The target was the fibronectin type-III domain of human Target of Nesh-SH3.

Target sequence: KPLQLVVGTLTPSSVFLSWGFLINPHHDWTLPSHCPNDRFYTIRYREKDKEKKWIFQICPATETIVENLKPNTVYEFGVKDNVEGGIWSKIFNHKTVVG

Starting antibody Fv, numbered sequentially along each chain: VH: EVQLVESGGGLVQPGGSLRLSCAASGFTSSNYYMHWVRQAPGKGLEWVASIYNFGGITSYADSVKGRFTISADTSKNTAYLQMNSLRAEDTAVYYCARANQLPKFYWGQGTLVTVSS VL: DIQMTQSPSSLSASVGDRVTITCRASQSISEYLAWYQQKPGKAPKLLIYSPNDDNSGVPSRFSGSRSGTDFTLTISSLQPEDFATYYCQQLNSRRGTFGQGTKVEIK

Backbone model:
Amino acid sequence: KPLQLVVGTLTPSSVFLSWGFLINPHHDWTLPSHCPNDRFYTIRYREKDKEKKWIFQICPATETIVENLKPNTVYEFGVKDNVEGGIWSKIFNHKTVVG
Amino acid sequence: EVQLVESGGGLVQPGGSLRLSCAASGFTSSNYYMHWVRQAPGKGLEWVASIYNFGGITSYADSVKGRFTISADTSKNTAYLQMNSLRAEDTAVYYCARANQLPKFYWGQGTLVTVSS
Amino acid sequence: DIQMTQSPSSLSASVGDRVTITCRASQSISEYLAWYQQKPGKAPKLLIYSPNDDNSGVPSRFSGSRSGTDFTLTISSLQPEDFATYYCQQLNSRRGTFGQGTKVEIK
């Protein structure tokens, strides 16, 4: 089951990411893992429509900050659980704000 | 040029305490993952503790849990290992290793901790 | 903890030899493993990691492969500067444990 990813603006050059599973369509996320035992997740991102390679960031939590982004620019984001056979979330497009 | 410099090692009696520091420079990201890794004389590498500085998420090897505390001060770009209740078997060179983008760790040159009467 | 069992513990080889070193994980670590080279008196140096294949600055004679929980580092033609101790580290979890090391010595 793929994770669901939320992306929010922090600054013109950085974004906040948080992910999990939607338990109830009316209110709550469940955390994907509180224990399988310190397992990591992987974030991927890149500038949309520039044929750039994915940048990967391994994260030991269900949230992180991605920095050093260009302002006013659309980026693609995804996340996966690092378990064997883990699948990528759907791509989330997010445009950084103007500086 | 990225650089990590460990400090705080030295000679200490069993039961004593030391605080190791790992000062970073030249890194471009404020989010990072880091380990302390030790190597006893003539032995292999042993993972000791890890911290993800966003949220302060820590993990410890069973051999040091309850005695060692890893922490980070982002404003000083420095991580620490507080070592309490030291034992002879803690004698080792202690390395810090830091990755802004896992798994690309950069390593310091190490600091020697000797626990002896 | 995930135990990494590395073999052999040491080997002797000549310049030009093909050398293989194996790490076995005690449970699945998916593809998340790093190989390090360490020379006496020096800190370990990252050599190869997975799943990323960014081997910038690493000679092409070094390669890694995976079969299930078995991971192999291959040096296709050993050079004089390759005599060192090699370690694997699992990176599937925050408790990034190491194999016990393989010392590669000149024959």

All structures and outcomes here were computed, and statements about binding reflect predicted interface quality with no experiment behind them.

The first mutant combined VH I57E/S59R with VL S30E. All three original residues lay at the fringe of the interface: VH I57 by target P60 and A61, VH S59 by target D38, and VL S30 by target N82, V83 and E84. The result was a predicted loss, and the starting design remained the running best. No reliable binding mode emerged. A glutamate beside target E84 may have been unfavorable, but the mutations could not be judged separately.

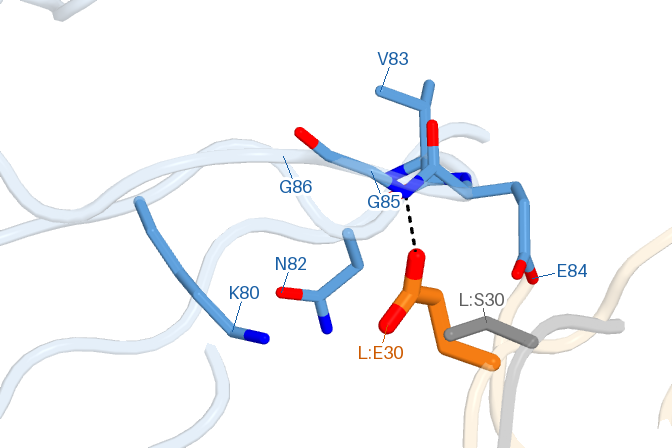
VL S30E near target N82, V83 and E84, with the old side chain gray, the new one orange and target residues blue. The close-ups each come from a single predicted structure, whose polar contacts are dashed; the description keeps to bonds found in a majority of the models.

VH N100D/L102I altered CDR-H3, where N100 had no consistent contact and L102 rested against target F40 and I58. Predicted binding was essentially unchanged, and the pair was not kept. VH D100 found no partner, while VH I102 covered the same hydrophobic residues, suggesting that either isomer suited this patch.

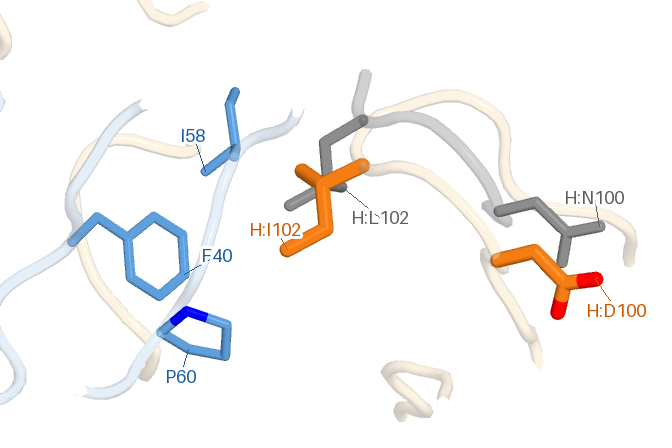
VH N100D/L102I with target F40, I58 and P60.

VH G55K added a side chain to a CDR-H2 position that had made no lasting contact with the target. It made no appreciable difference to the prediction, so the starting design stood. The lysine lay against target E63 and formed a salt bridge with it, and VH Q101 gained a hydrogen bond to target Y45. The cost of desolvating charges and ordering a flexible lysine may have offset the attraction.

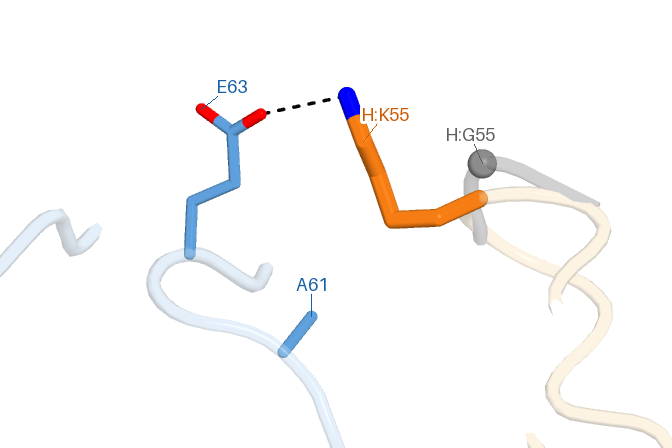
VH G55K beside target A61 and E63.

The next mutant joined VH Y33I/G55K to VL N92F. In CDR-H1, Y33 had covered target F40 and P60, whereas VH G55 had no partner. In CDR-L3, N92 had only grazed target R39, F40 and N82. This was a predicted gain, and all three mutations entered the running best. VH I33 reached target I58 as well as F40 and P60, and VH K55 again paired with target E63. VL F92 settled against target N82 and V83 and made a main-chain hydrogen bond with target F40. Since the lysine alone had been neutral, improved nonpolar packing was a plausible cause, though no single mutation could be credited.

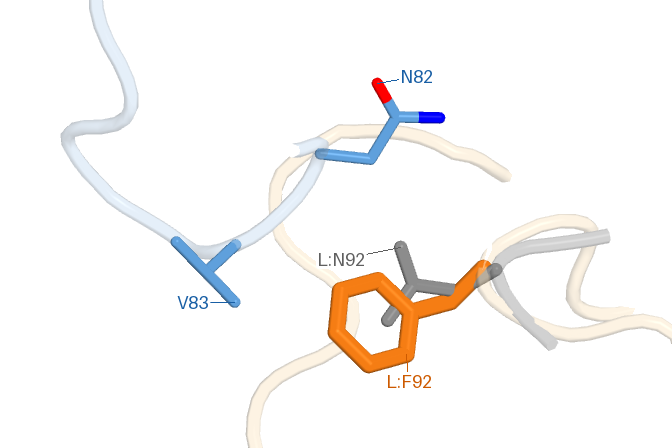
VL N92F beside target N82 and V83.

VH I33M replaced the isoleucine that lay against target F40, I58 and P60. The prediction stayed level, and isoleucine was retained. Methionine still met target F40 and P60 but not I58, and VH N31 lost its hydrogen bond to the backbone of target I65. The site appeared to accept nonpolar side chains of different shapes.

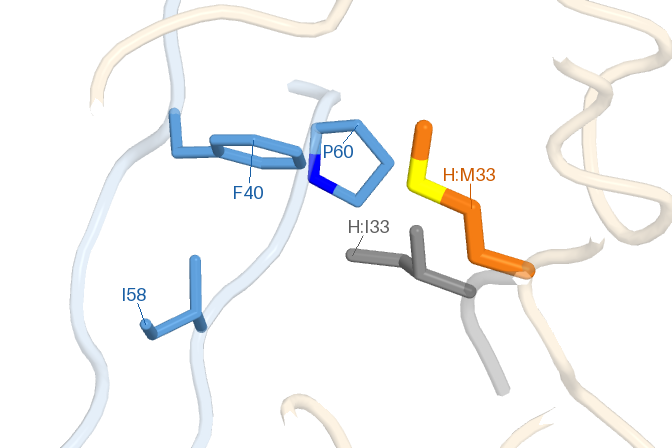
VH I33M with target F40, I58 and P60.

VL S30K changed a CDR-L1 serine that sat against target E84. A large predicted loss followed, and the mutation was dropped. The complex could no longer be modelled with confidence, so there were no contacts to explain it. Lysine might have complemented the glutamate's charge, but both it and the glutamate tried earlier may have been too long for the position.

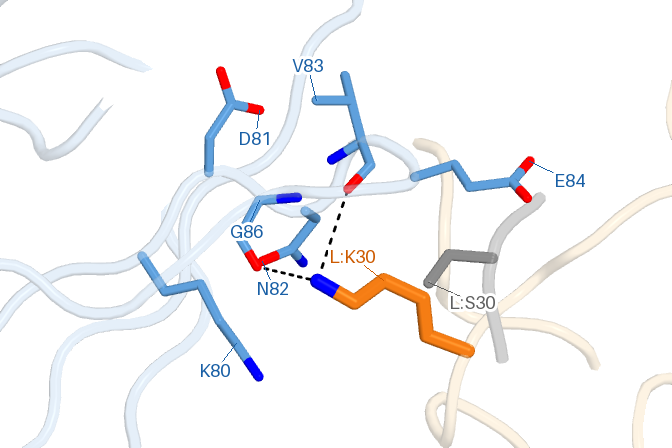
VL S30K near target K80, N82, V83 and E84.

In VL S30D/F92Q, the residues replaced were the serine against target E84 and the phenylalanine that covered target N82 and V83 and bonded to the F40 backbone. The outcome was a predicted tie, leaving the running best in place. VL D30 hydrogen-bonded to target E84 through its own main chain and to the backbone of target G85, perhaps compensating for the like charge of E84. VL Q92 kept the F40 bond, lay along target R39 and N82, and bonded to the N82 backbone. Elsewhere, VL S28 moved against target E84, while VH N31 and Y52 lost contacts with target I65 and A61, respectively.

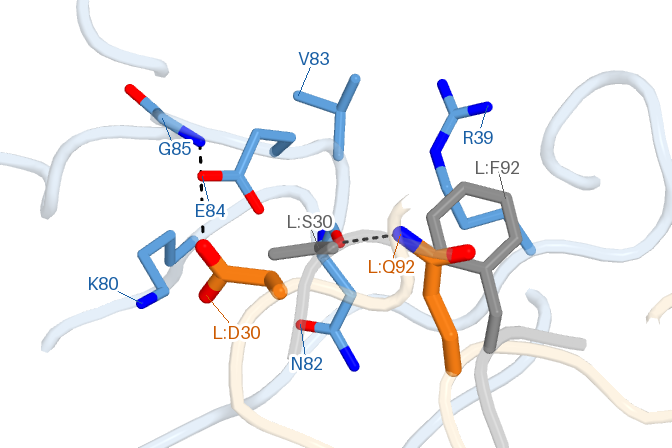
VL S30D/F92Q with target R39, N82, V83, E84 and G85.

VH N31I was tested with VL S28N/R94W. VH N31 had hydrogen-bonded to the backbone of target I65, and VL S28 to target E84. VL R94 had lain across target D38, F40 and P60, with a main-chain bond to D38. Predicted binding hardly moved, and none of these was adopted. VH I31 leaned on target I65 and bonded through its backbone to target E67, VL N28 only brushed target E84, and VL W94 covered the same surface as the arginine. VH Q101 reached target I55, but the main-chain bonds from VL positions 92 and 94 disappeared. Added nonpolar contact may have balanced the lost hydrogen bonds.

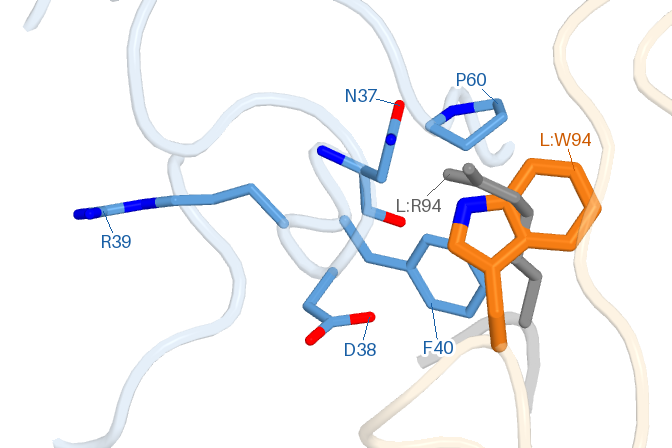
VL R94W with target D38, F40 and P60.

VH N100D returned alongside VL P51I. The asparagine had made only glancing contact with target Q57, and the CDR-L2 proline had no regular partner. The pair produced a predicted gain and became part of the running best. VH D100 still just skimmed target Q57, and VL I51 stayed clear of the target. VH Q101 gained contact with target I55, while VH S29 lost a hydrogen bond to target E67. These contacts did not explain the gain. Removing the proline may have let the loops settle differently, but that mutation was not tested alone.

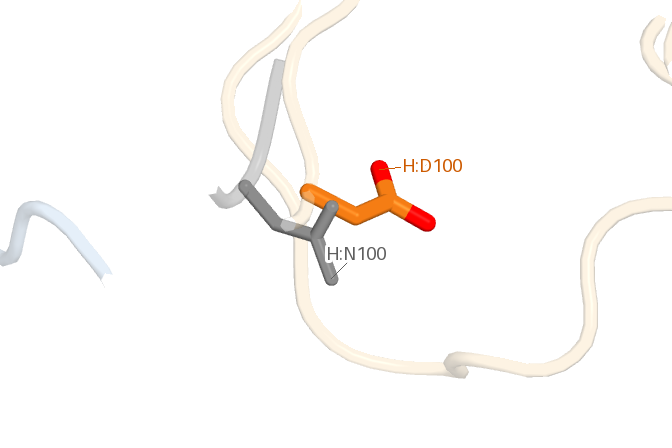
VH N100D, with no target residue near enough to be drawn.

The following mutant carried VH F54L and VL S28N/R94E. VH F54, in CDR-H2, had spanned target E63, T64 and I65. VL S28 had bonded to target E84, and VL R94 had covered target D38, F40 and P60 while bonding to the D38 backbone. The combination gave a predicted loss and was set aside. VL N28 preserved the E84 bond, but VH L54 touched only target T64 and VL E94 only target F40. VL S93 also lost contact with target D38. Reduced coverage at either site, or repulsion between the new glutamate and target D38, could have been responsible.

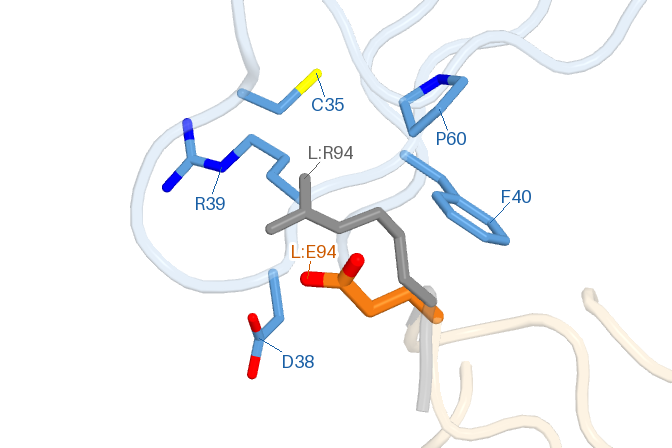
VL R94E near target D38, F40 and P60.

VL E31D/F92E replaced a glutamate that lightly touched target K80 and the phenylalanine resting on target N82 and V83. The predicted loss was large, so neither mutation was kept. VL D31 had no stable contact, and VL E92 only skirted target D38, F40, N82 and V83. Glutamine, of similar shape, had been tolerated at VL 92, which suggested that a negative charge suited this partly nonpolar site poorly.

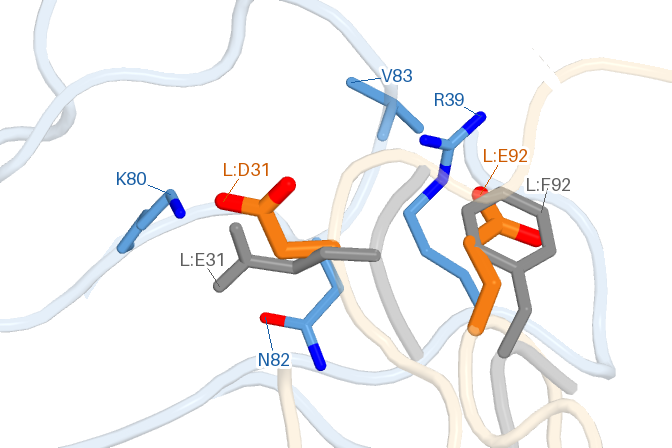
VL E31D/F92E with target R39, K80, N82 and V83.

VH K55G and VL S30G/F92N were made together. VH K55 had formed the salt bridge with target E63, VL S30 had touched target E84, and VL F92 had covered target N82 and V83. This came out as a large predicted loss and was discarded. The binder had no dependable placement on the target. Two of the mutations restored starting residues, and shrinking side chains at three contact sites at once probably removed too much support, though their shares were unknown.

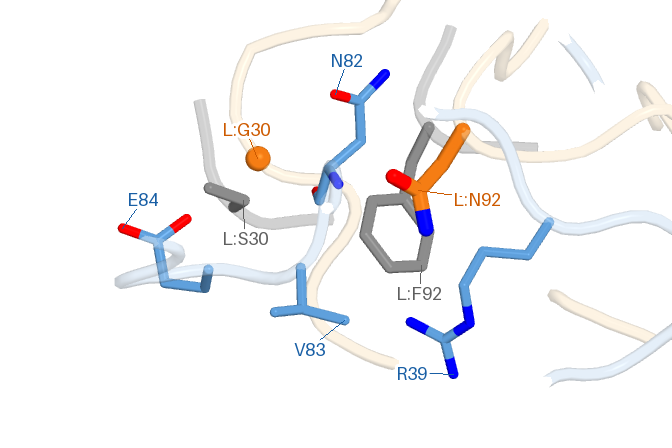
VL S30G/F92N near target R39, N82, V83 and E84.

VH S29V changed a CDR-H1 serine that by then made only slight contact with target E67 and N68. On its own it brought a predicted gain, and it joined the running best. The valine had no persistent target contact, but its neighbors rearranged. VH T28 gave up a hydrogen bond to target N68 and took over from VH S30 in bonding to target E67, while VH N31 came to rest against target I65. Position 29 often holds a hydrophobic residue that anchors CDR-H1, so valine may have helped by shaping the loop.

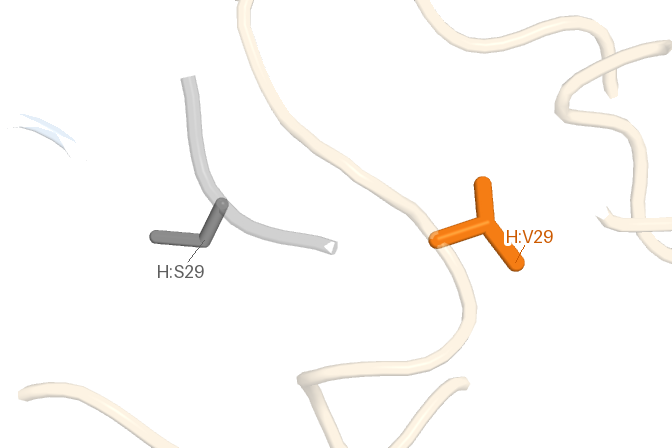
VH S29V, with the old binder laid onto the new pose and no target residue close enough to be drawn.

VH L102I was then tried alone, with the leucine now making a main-chain hydrogen bond to target F56. The prediction showed no real change, and leucine stayed. Isoleucine preserved the bond and added packing against target F56. The backbone pairing with this target strand, available to either residue, probably mattered more than side-chain branching.

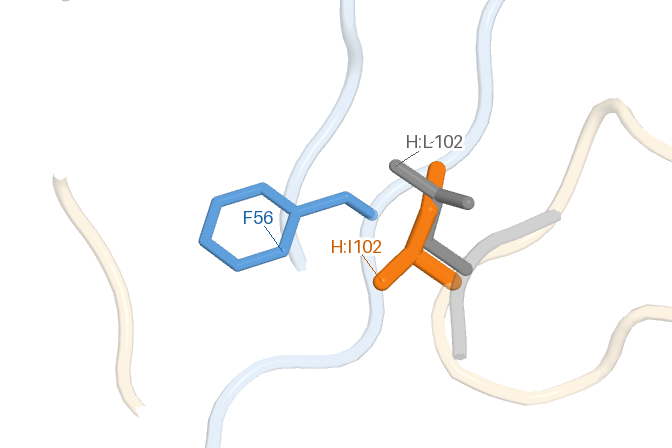
VH L102I beside target F56.

Another mutant combined VH F27L/I33E with VL L91Y. VH F27 had been in marginal contact with target E67, VH I33 had rested on target P60, and VL L91 on target I58. It was rejected after a large predicted loss. VL Y91 still met target I58, but VH L27 had no partner, VH E33 only grazed target F40 and P60, and VH N31 lost contact with target I65. A carboxylate facing a hydrophobic patch that had accepted tyrosine, isoleucine and methionine was a likely cause. Disturbance of CDR-H1 or crowding by the new tyrosine could also have contributed.

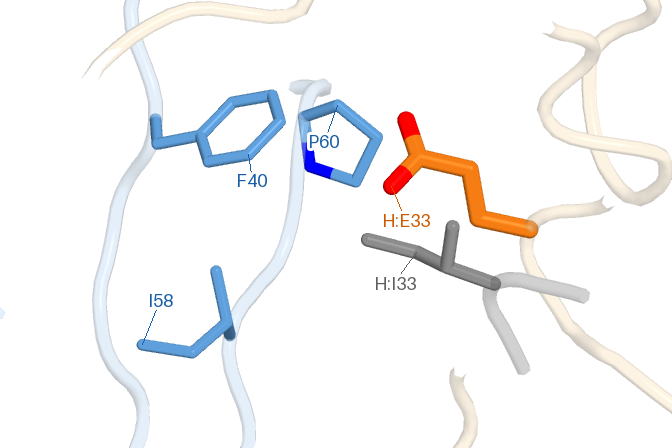
VH I33E with target F40, I58 and P60.

VL E31D shortened a CDR-L1 glutamate that no longer held any consistent target contact. Its predicted effect was neutral, and it was not carried forward. The aspartate also lacked a partner, although VL Y32 gained contact with target I58. This tolerance pointed to VL F92E as the main cause of the earlier E31D/F92E loss, with the caveat that the running best had changed in between.

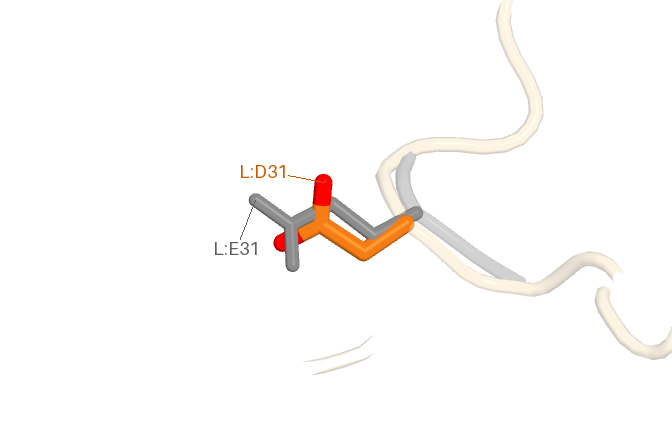
VL E31D, with no target residue within drawing range.

VL F92Q replaced the phenylalanine, which now leaned on target V83. The mutant was predicted to match the running best, which kept its phenylalanine. Glutamine lay against target N82 and hydrogen-bonded to its backbone. Contact with target I58 was gained by VH I33 and lost by VL L91. A neutral polar interaction could apparently stand in for the aromatic packing.

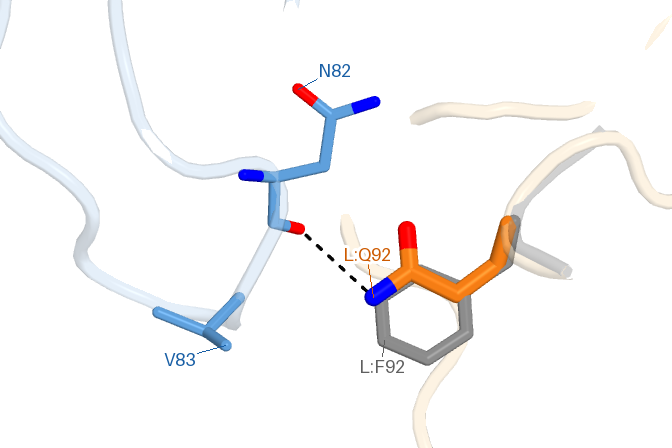
VL F92Q beside target N82 and V83.

VH L102I was also paired with VL N52D. The leucine had bonded to the main chain of target F56, and the CDR-L2 asparagine had no steady partner. There was neither a predicted gain nor a loss, and the running best stood. VH I102 kept the backbone bond and touched target F56 and I58, VL D52 formed a salt bridge with target K53, and VL I51 reached target F56. As with VH G55K, a new ion pair may have brought little once its charges were desolvated.

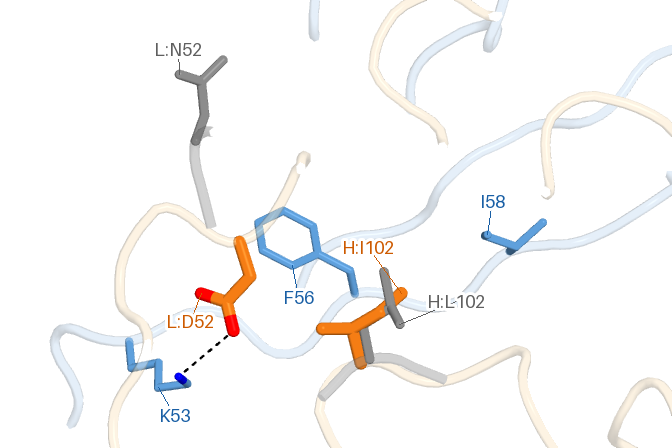
VH L102I and VL N52D with target K53, F56 and I58.

The best design overall carried VH S29V/Y33I/G55K/N100D and VL P51I/N92F. It showed a large predicted gain over the start, and its interface was modelled with confidence.

Final sequence: VH: EVQLVESGGGLVQPGGSLRLSCAASGFTVSNYIMHWVRQAPGKGLEWVASIYNFKGITSYADSVKGRFTISADTSKNTAYLQMNSLRAEDTAVYYCARADQLPKFYWGQGTLVTVSS VL: DIQMTQSPSSLSASVGDRVTITCRASQSISEYLAWYQQKPGKAPKLLIYSINDDNSGVPSRFSGSRSGTDFTLTISSLQPEDFATYYCQQLFSRRGTFGQGTKVEIK

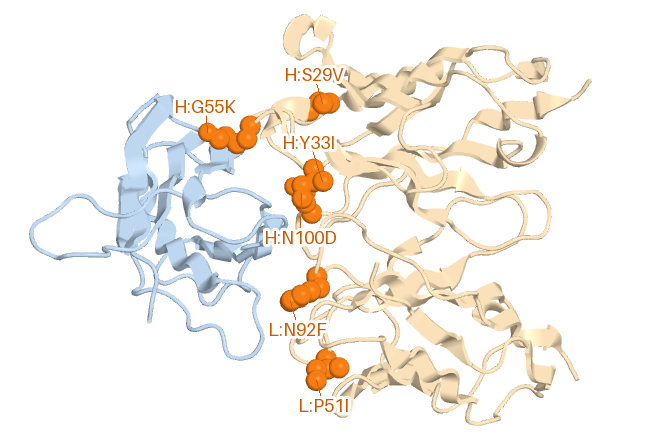
The final complex, with the target pale blue, the binder pale orange and side chains that differ from the start as orange spheres.

The predictions favored nonpolar cover for target I58 and P60, supplied by VL L91 and VH I33, Y52 and I57. Beside this patch, CDR-H3 paired with a target strand: the backbones of VH D100 and L102 bonded to target I58 and F56, while VH Q101 hydrogen-bonded to target Y45 and Q57. Leucine and isoleucine served equally at VH 102. The aromatic VH F54 spanned target F16, E63, T64 and I65, and VH K55 paired with target E63. The polar groups of VH T28, N31 and Y32 held target E67, with valine preferred to serine at VH 29, probably for loop support.

On the VL side, the models favored phenylalanine or glutamine at 92 against target N82 and V83. Arginine at VL 94 covered target D38 and F40, and tryptophan was tolerated there in combination. VL Y32 hydrogen-bonded to target T42, K80 and N82, and VL D54 paired with target K53. VL S28 and framework R66 engaged target E84, with a short polar side chain fitting best at VL 30.

The clearest single mutation to avoid was lysine at VL 30. Glutamate at VH 33 or VL 30, 92 or 94, and a smaller side chain at VH 54, also accompanied predicted losses, though always alongside other mutations. Added salt bridges did not by themselves improve predicted binding. The predictions instead favored keeping acids away from the hydrophobic patch and target D38, and having well-seated loops present the contacting residues.